Fitting an antibody to an acidic face of a DsrE/DsrF-like protein

How do you grip a surface crowded with negative charge? This site on a DsrE/DsrF-like family protein is rich in glutamate and aspartate, with lysines and hydrophobic side chains among them. A binder must make up for the water it strips from charged groups while also fitting the nonpolar parts. All structures here are predictions, and the outcomes are computed from their interfaces, not measured.

The target is: MMGKLFVVATYGADDPNRATLAFLAAKAAKENGDDVELFLMNDAVLLAREGVAKNIQGVGLAPFPELLEILQILEVPILICKPCAEARGMTEEDLVEGAEMSGMYDLAEKAVESSVLSI

The starting antibody Fv is: VH: QVQLQQSRAELARPGASVKMSCKASGYTRNFKFVQWVKQRPGQALEWIGYIGVKKGRTKNNQKFKDKATLTADKSSSTAYMQLSSLTSDDSAVYYCARWGREEAYWGQGTTLTVSS VL: DIVLTQSPAILSVTPGDSVSLSCRASQSVKKMLHWYQQRSHESPRLLITYASRLASGIPSRFSGNGSGTDFTLNINSVETEDFGMYFCQQLMDLPLTFGGGTKLEIK

Numbering runs sequentially along each chain. Binder residues are marked VH or VL, and unmarked residues belong to the target. Each candidate is made from the working design, the best so far, and compared with it.

What does VH Phe33Val/VH Glu102Gln/VL Arg53His do? VH Phe33 rests on Gln72 and Glu97, VH Glu102 has no lasting contact, and VL Arg53 pairs with Asp35 but sits near the like-charged Lys30.

Result: The candidate outperforms in silico and becomes the working design. VH Val33 only grazes Gln72, VH Gln102 meets Met2, VL His53 hydrogen-bonds to the Gly33 backbone, and VH Arg101 takes over Asp35. Relief of charge repulsion may help, though no swap is isolated.

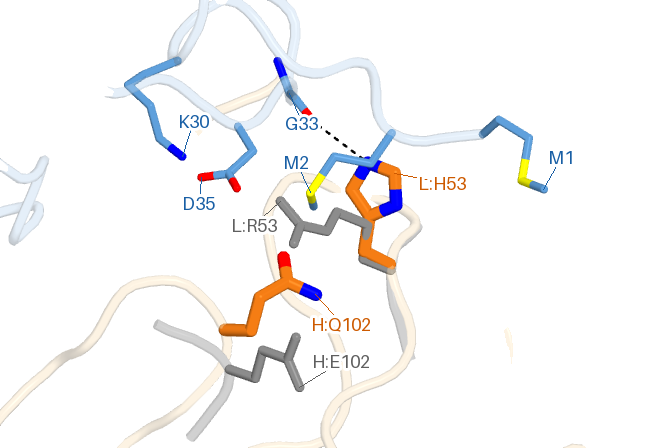
VL Arg53His and VH Glu102Gln near Met2, Lys30, Gly33 and Asp35, with old side chains gray, new ones orange and target residues blue. These views use one predicted model apiece and draw its polar contacts as dashes; the discussion ignores those that don't recur across predictions.

How does VH Arg98Gly/VL Leu94Lys fare? VH Arg98 forms a salt bridge with Glu75, and VL Leu94 lies against Ile73.

Result: The predicted effect is negative. The Glu75 bridge disappears, and VL Lys94 pairs with Glu69 as VH Lys59 lets go. The new charge seems merely to replace an existing partner, at the cost of hydrophobic contact.

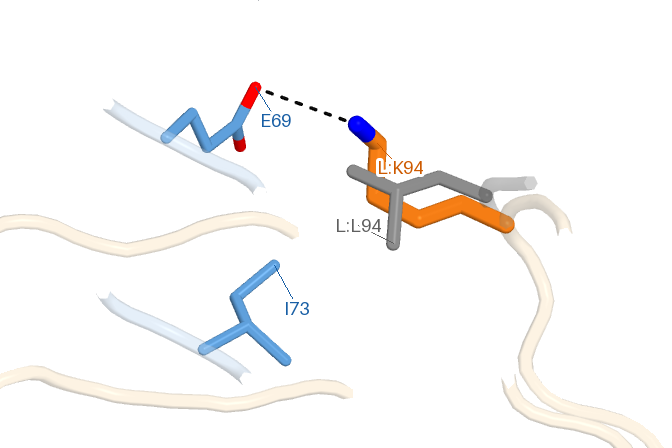
VL Leu94Lys beside Glu69 and Ile73.

What about VH Asn30Ala/VL Leu91Val? VH Asn30 brushes Gly98 and Glu100, while VL Leu91 sits on Leu74.

Result: The prediction hardly moves, so the working design stays. VH Ala30 remains peripheral and VL Val91 still reaches Leu74, suggesting that a smaller nonpolar side chain suffices.

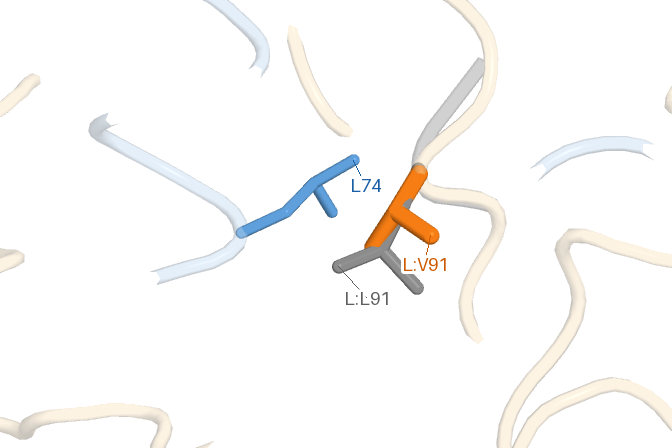
VL Leu91Val beside Leu74.

Where does VH Phe31Leu/VH Val53Lys/VL Met32Asn lead? VH Phe31 touches Glu75, VH Val53 bonds to Glu97 through its backbone, and VL Met32 nestles against Lys30, Glu31 and Leu74.

Result: This candidate underperforms badly in silico. VH Leu31 loses contact, VH Lys53 keeps the backbone bond, and VL Asn32 holds only Glu31. VH Tyr50 and VH Lys59 also release Glu69. A short polar amide probably replaces methionine's packing poorly, though the other swaps may contribute.

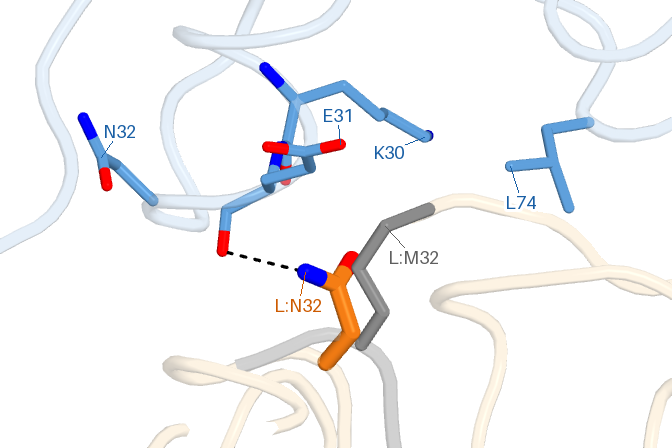
VL Met32Asn among Lys30, Glu31, Asn32 and Leu74.

What follows from VH Phe31Lys/VH Arg101Ser/VL Lys30Arg? VH Phe31 touches Glu75, VH Arg101 in CDR-H3 bridges Asp35 and Glu37, and VL Lys30 pairs with Glu31.

Result: The predicted effect is neutral, and nothing carries forward. VH Lys31 and VH Ser101 make only glancing contact, while VL Arg30 trades its salt bridge for a hydrogen bond to Asn32. The lost ion pairs may be worth little more than the hydration they replace.

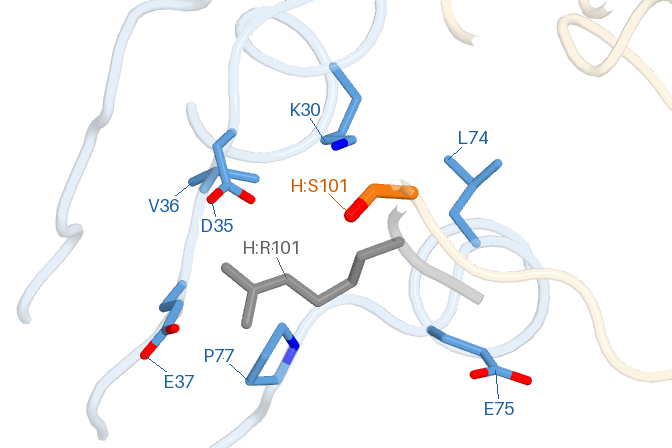
VH Arg101Ser near Lys30, Asp35, Glu37 and Pro77.

How does the interface take VH Gly100Phe/VL His53Asn/VL Leu96Thr? VH Gly100 skims Leu74 and Glu75, VL His53 holds Met2 and the Gly33 backbone, and VL Leu96 grazes Ile73.

Result: The predicted effect is strongly negative. VH Phe100 presses on Glu75, VL Asn53 loses the hydrogen bond, VL Thr96 drops away, and VH Tyr50 leaves Glu69. Covering a carboxylate with a ring that cannot donate a hydrogen bond may add to the cost.

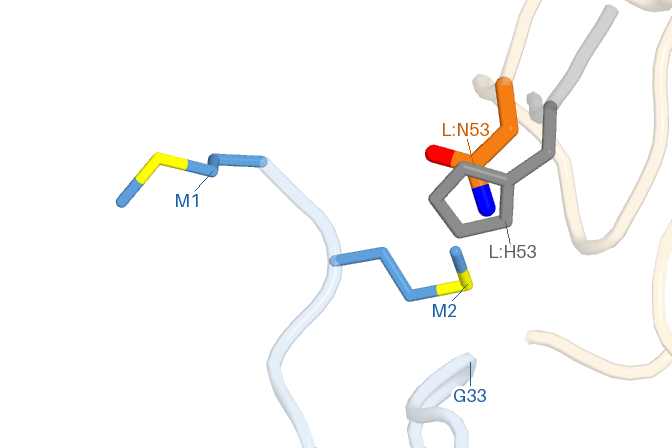
VL His53Asn near Met1, Met2 and Gly33.

What happens with VH Lys59Arg/VH Arg101Ala? VH Lys59 pairs with Glu69, and VH Arg101 with Asp35 and Glu37.

Result: The candidate draws level in silico and is set aside. VH Arg59 preserves the Glu69 bridge, while VH Ala101 forms none. The Asp35 and Glu37 pairings again look dispensable.

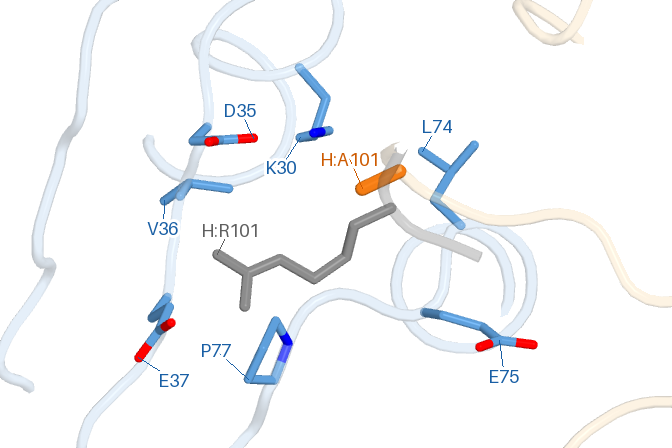
VH Arg101Ala near Asp35, Glu37 and Leu74.

What comes of VH Gly100His/VL Asp93Ser? VH Gly100 lies loosely by Leu74 and Glu75, and VL Asp93 has no stable partner.

Result: It outperforms in silico, and both swaps join the working design. VH His100 leans on Glu75 and hydrogen-bonds to it, while new backbone bonds link VH Val33 to Glu75 and VH Arg101 to Leu74. Unlike phenylalanine, histidine can plausibly fill this space and satisfy the acid. VL Ser93 makes no steady contact, but shedding a negative charge could also help.

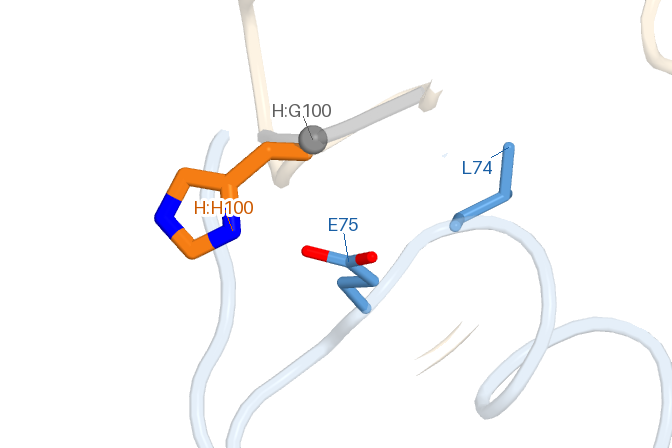
VH Gly100His beside Leu74 and Glu75.

Does VH Lys32Ala/VH Ala104Met matter? VH Lys32 hovers near Glu75, Glu97, Gly98 and Glu100, and VH Ala104 has no steady contact.

Result: The predicted effect is negative, and large. Neither new residue engages firmly, and the bonds from VH Val33 to Glu75 and VH Arg101 to Asp35 disappear. Direct contacts explain little; lost long-range attraction or a disturbed CDR-H3 are possibilities.

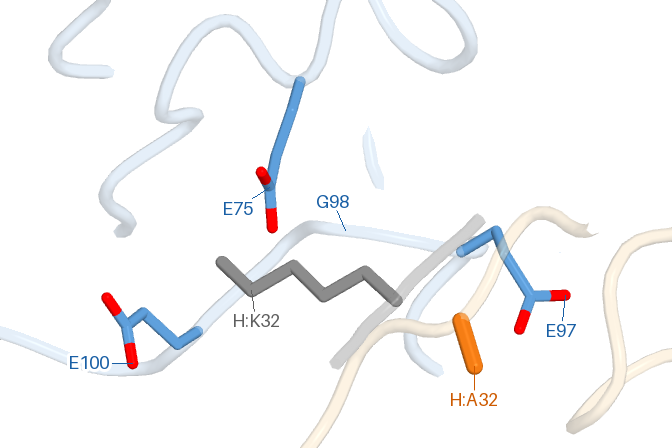
VH Lys32Ala near Glu75, Glu97, Gly98 and Glu100.

How does VL Lys30Arg/VL Met32Phe/VL Leu94Phe compare? VL Lys30 pairs with Glu31, VL Met32 contacts Lys30 and Glu31, and VL Leu94 rests on Glu69 and Ile73.

Result: It underperforms by a wide margin in silico. VL Arg30 keeps the bridge, VL Phe32 shifts toward Lys27, and VL Phe94 adds Ile70, but VH Lys54 and VH His100 lose contacts. Rigid rings may unsettle the fit elsewhere.

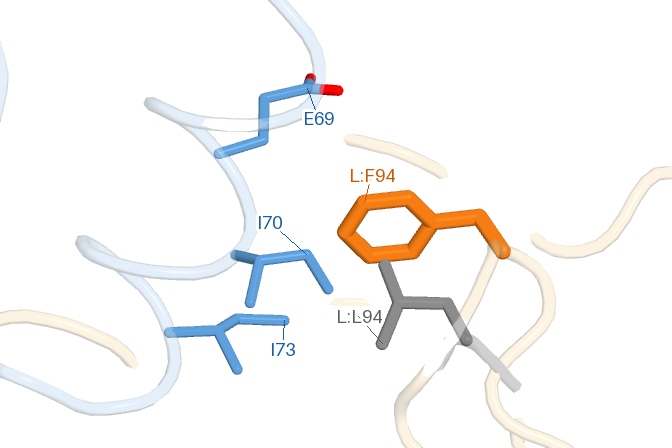
VL Leu94Phe beside Glu69, Ile70 and Ile73.

What does VH Arg29Thr/VH Arg98Ser/VH Trp99Val bring? VH Arg29 pairs with Glu100 and VH Arg98 with Glu75, while VH Trp99 brushes Ile73, Leu74 and Glu75.

Result: The candidate underperforms in silico. Both salt bridges vanish, and VH Val99 only skims Glu75. Leaving these acids without their positive partners is the likeliest cause.

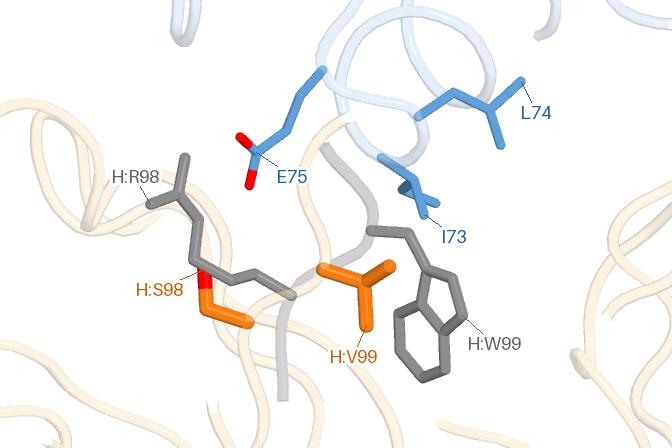
VH Trp99Val and VH Arg98Ser near Ile73, Leu74 and Glu75.

And VH Lys54Asp/VH Arg101Lys/VL Met92Glu? VH Lys54 bonds to the Glu92 backbone and, through its own backbone, to Glu97. VH Arg101 bridges Asp35 and Glu37, and VL Met92 touches Glu31.

Result: Little changes in silico, and the working design stands. VH Asp54 keeps the backbone bond, VH Lys101 retains Asp35, and VL Glu92 pairs with Lys27. Both new acids sit near target glutamates, so gains and penalties may cancel.

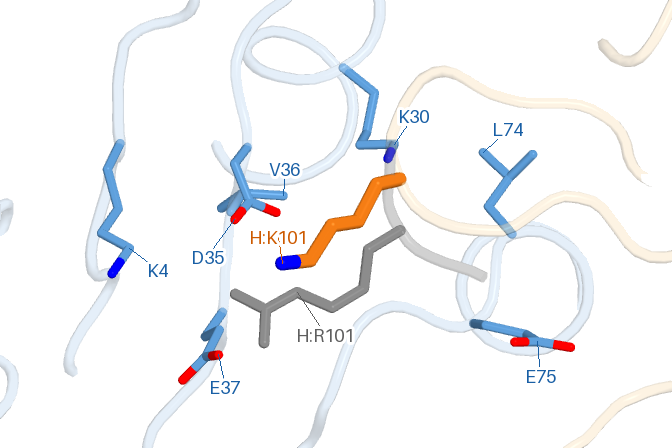
VH Arg101Lys near Lys4, Lys30, Asp35 and Glu37.

What is the effect of VH Gly52Pro/VH Arg98Leu/VL Tyr50Asp? VH Gly52 lies by Glu97, VH Arg98 pairs with Glu75, and VL Tyr50 covers Lys30 and Gly33.

Result: The predicted effect is severely negative. No reliable complex emerges, so there are no contacts to interpret. Proline could distort CDR-H2, while the other swaps remove a charge partner and an aromatic surface.

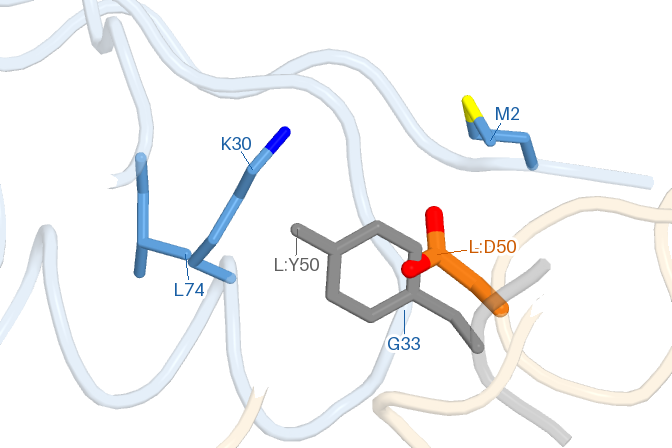
VL Tyr50Asp near Met2, Lys30, Gly33 and Leu74.

How about VH Tyr50Leu/VH Gly56Leu/VL Leu94Tyr? VH Tyr50 hydrogen-bonds to Glu69 and, like VL Leu94, lies against Glu69 and Ile73. VH Gly56 skirts Glu97.

Result: This one underperforms heavily in silico, and its placement on the target is uncertain. Losing the tyrosine hydroxyl, replacing a loop glycine or crowding the helix could each be responsible.

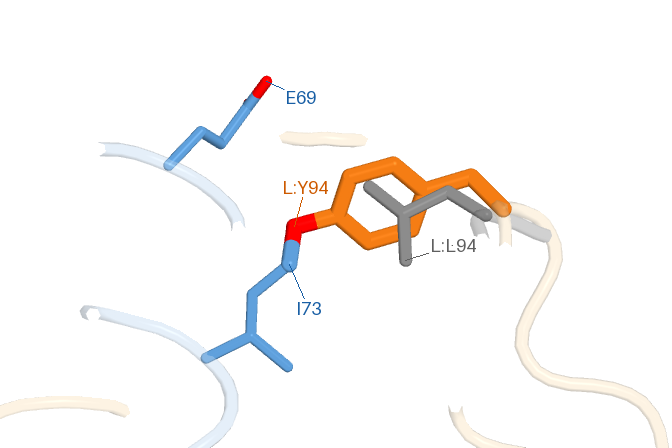
VL Leu94Tyr near Glu69 and Ile73.

What does VH Val33Ile/VH Gly56Ser/VL Tyr50Asp yield? VH Val33 bonds to Glu75 through its backbone, VH Gly56 skirts Glu97, and VL Tyr50 covers Lys30 and Gly33.

Result: The predicted effect is negative. VH Ile33 adds packing on Ile73, Glu75 and Glu97, and VH Ser56 stays marginal. VL Asp50 loses Lys30, and VH Gln102 gives up its hydrogen bonds to Lys30 and Gly33. The tyrosine ring may support that corner in a way aspartate cannot.

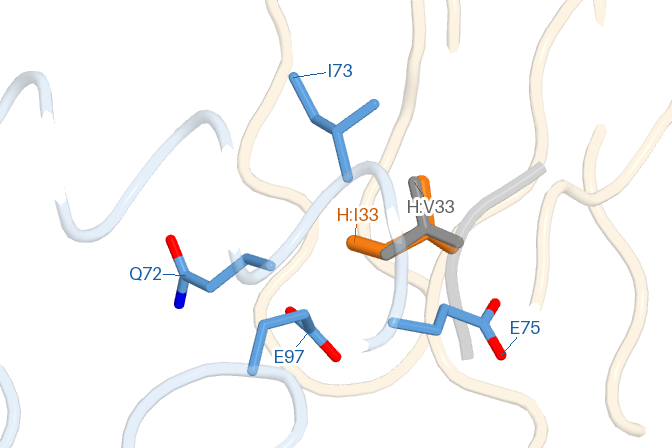
VH Val33Ile among Gln72, Ile73, Glu75 and Glu97.

What happens under VH Trp99Ala/VL Leu96Phe? VH Trp99 lightly touches Ile73, Leu74 and Glu75, and VL Leu96 grazes Ile73.

Result: The two designs come out about even in silico, so neither swap is kept. VH Ala99 settles on Leu74, and VL Phe96 reaches Ile70 and Ile73. One ring may compensate for the loss of the other.

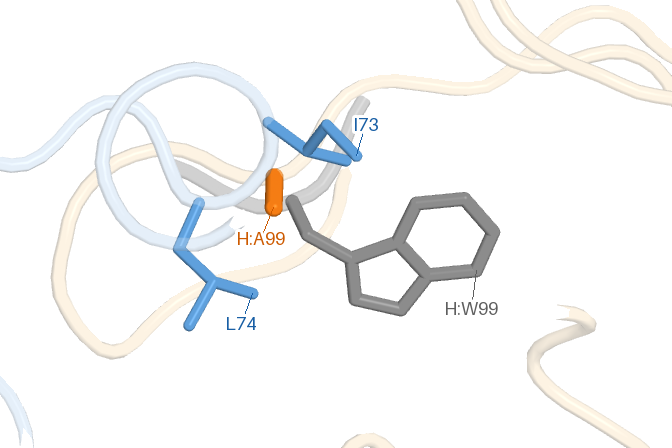
VH Trp99Ala beside Ile73 and Leu74.

The best design overall carries VH Phe33Val/VH Gly100His/VH Glu102Gln/VL Arg53His/VL Asp93Ser. It outperforms the start in silico and has a confidently predicted interface.

Its sequence is: VH: QVQLQQSRAELARPGASVKMSCKASGYTRNFKVVQWVKQRPGQALEWIGYIGVKKGRTKNNQKFKDKATLTADKSSSTAYMQLSSLTSDDSAVYYCARWHRQEAYWGQGTTLTVSS VL: DIVLTQSPAILSVTPGDSVSLSCRASQSVKKMLHWYQQRSHESPRLLITYASHLASGIPSRFSGNGSGTDFTLNINSVETEDFGMYFCQQLMSLPLTFGGGTKLEIK

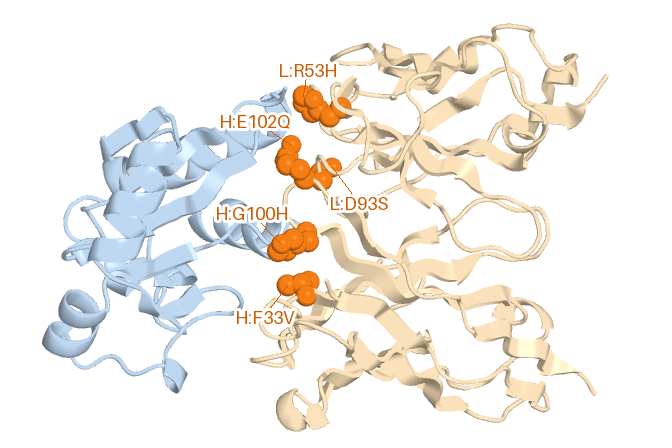
The final complex, with the target pale blue, the binder pale orange and side chains that differ from the start as orange spheres.

So what does this target want? Because the swaps come in groups, the lessons for single positions are inferences. The predictions favor polar partners for Glu75, with arginine at VH 98 and histidine at VH 100. They favor VH Tyr50 and a basic VH 59 at Glu69, CDR-H2 backbone bonds to Glu97, and retaining VH Arg29 and VH Lys32 near Glu100.

Around Ile73 and Leu74, they favor modest aliphatic side chains at VL 91 and VL 94. Along the stretch from Lys30 to Gly33, they favor VL Met32 and VL Tyr50, with hydrogen bonds from VH Gln102 and VL His53.

Positive charge is not needed everywhere, since VH 101 tolerates serine or alanine despite the lost salt bridges. The changes to avoid are those found only in candidates predicted to do worse, notably removing VH Arg98, putting lysine or a ring at VL 94, replacing VL Met32 with asparagine or phenylalanine, and placing aspartate at VL 50.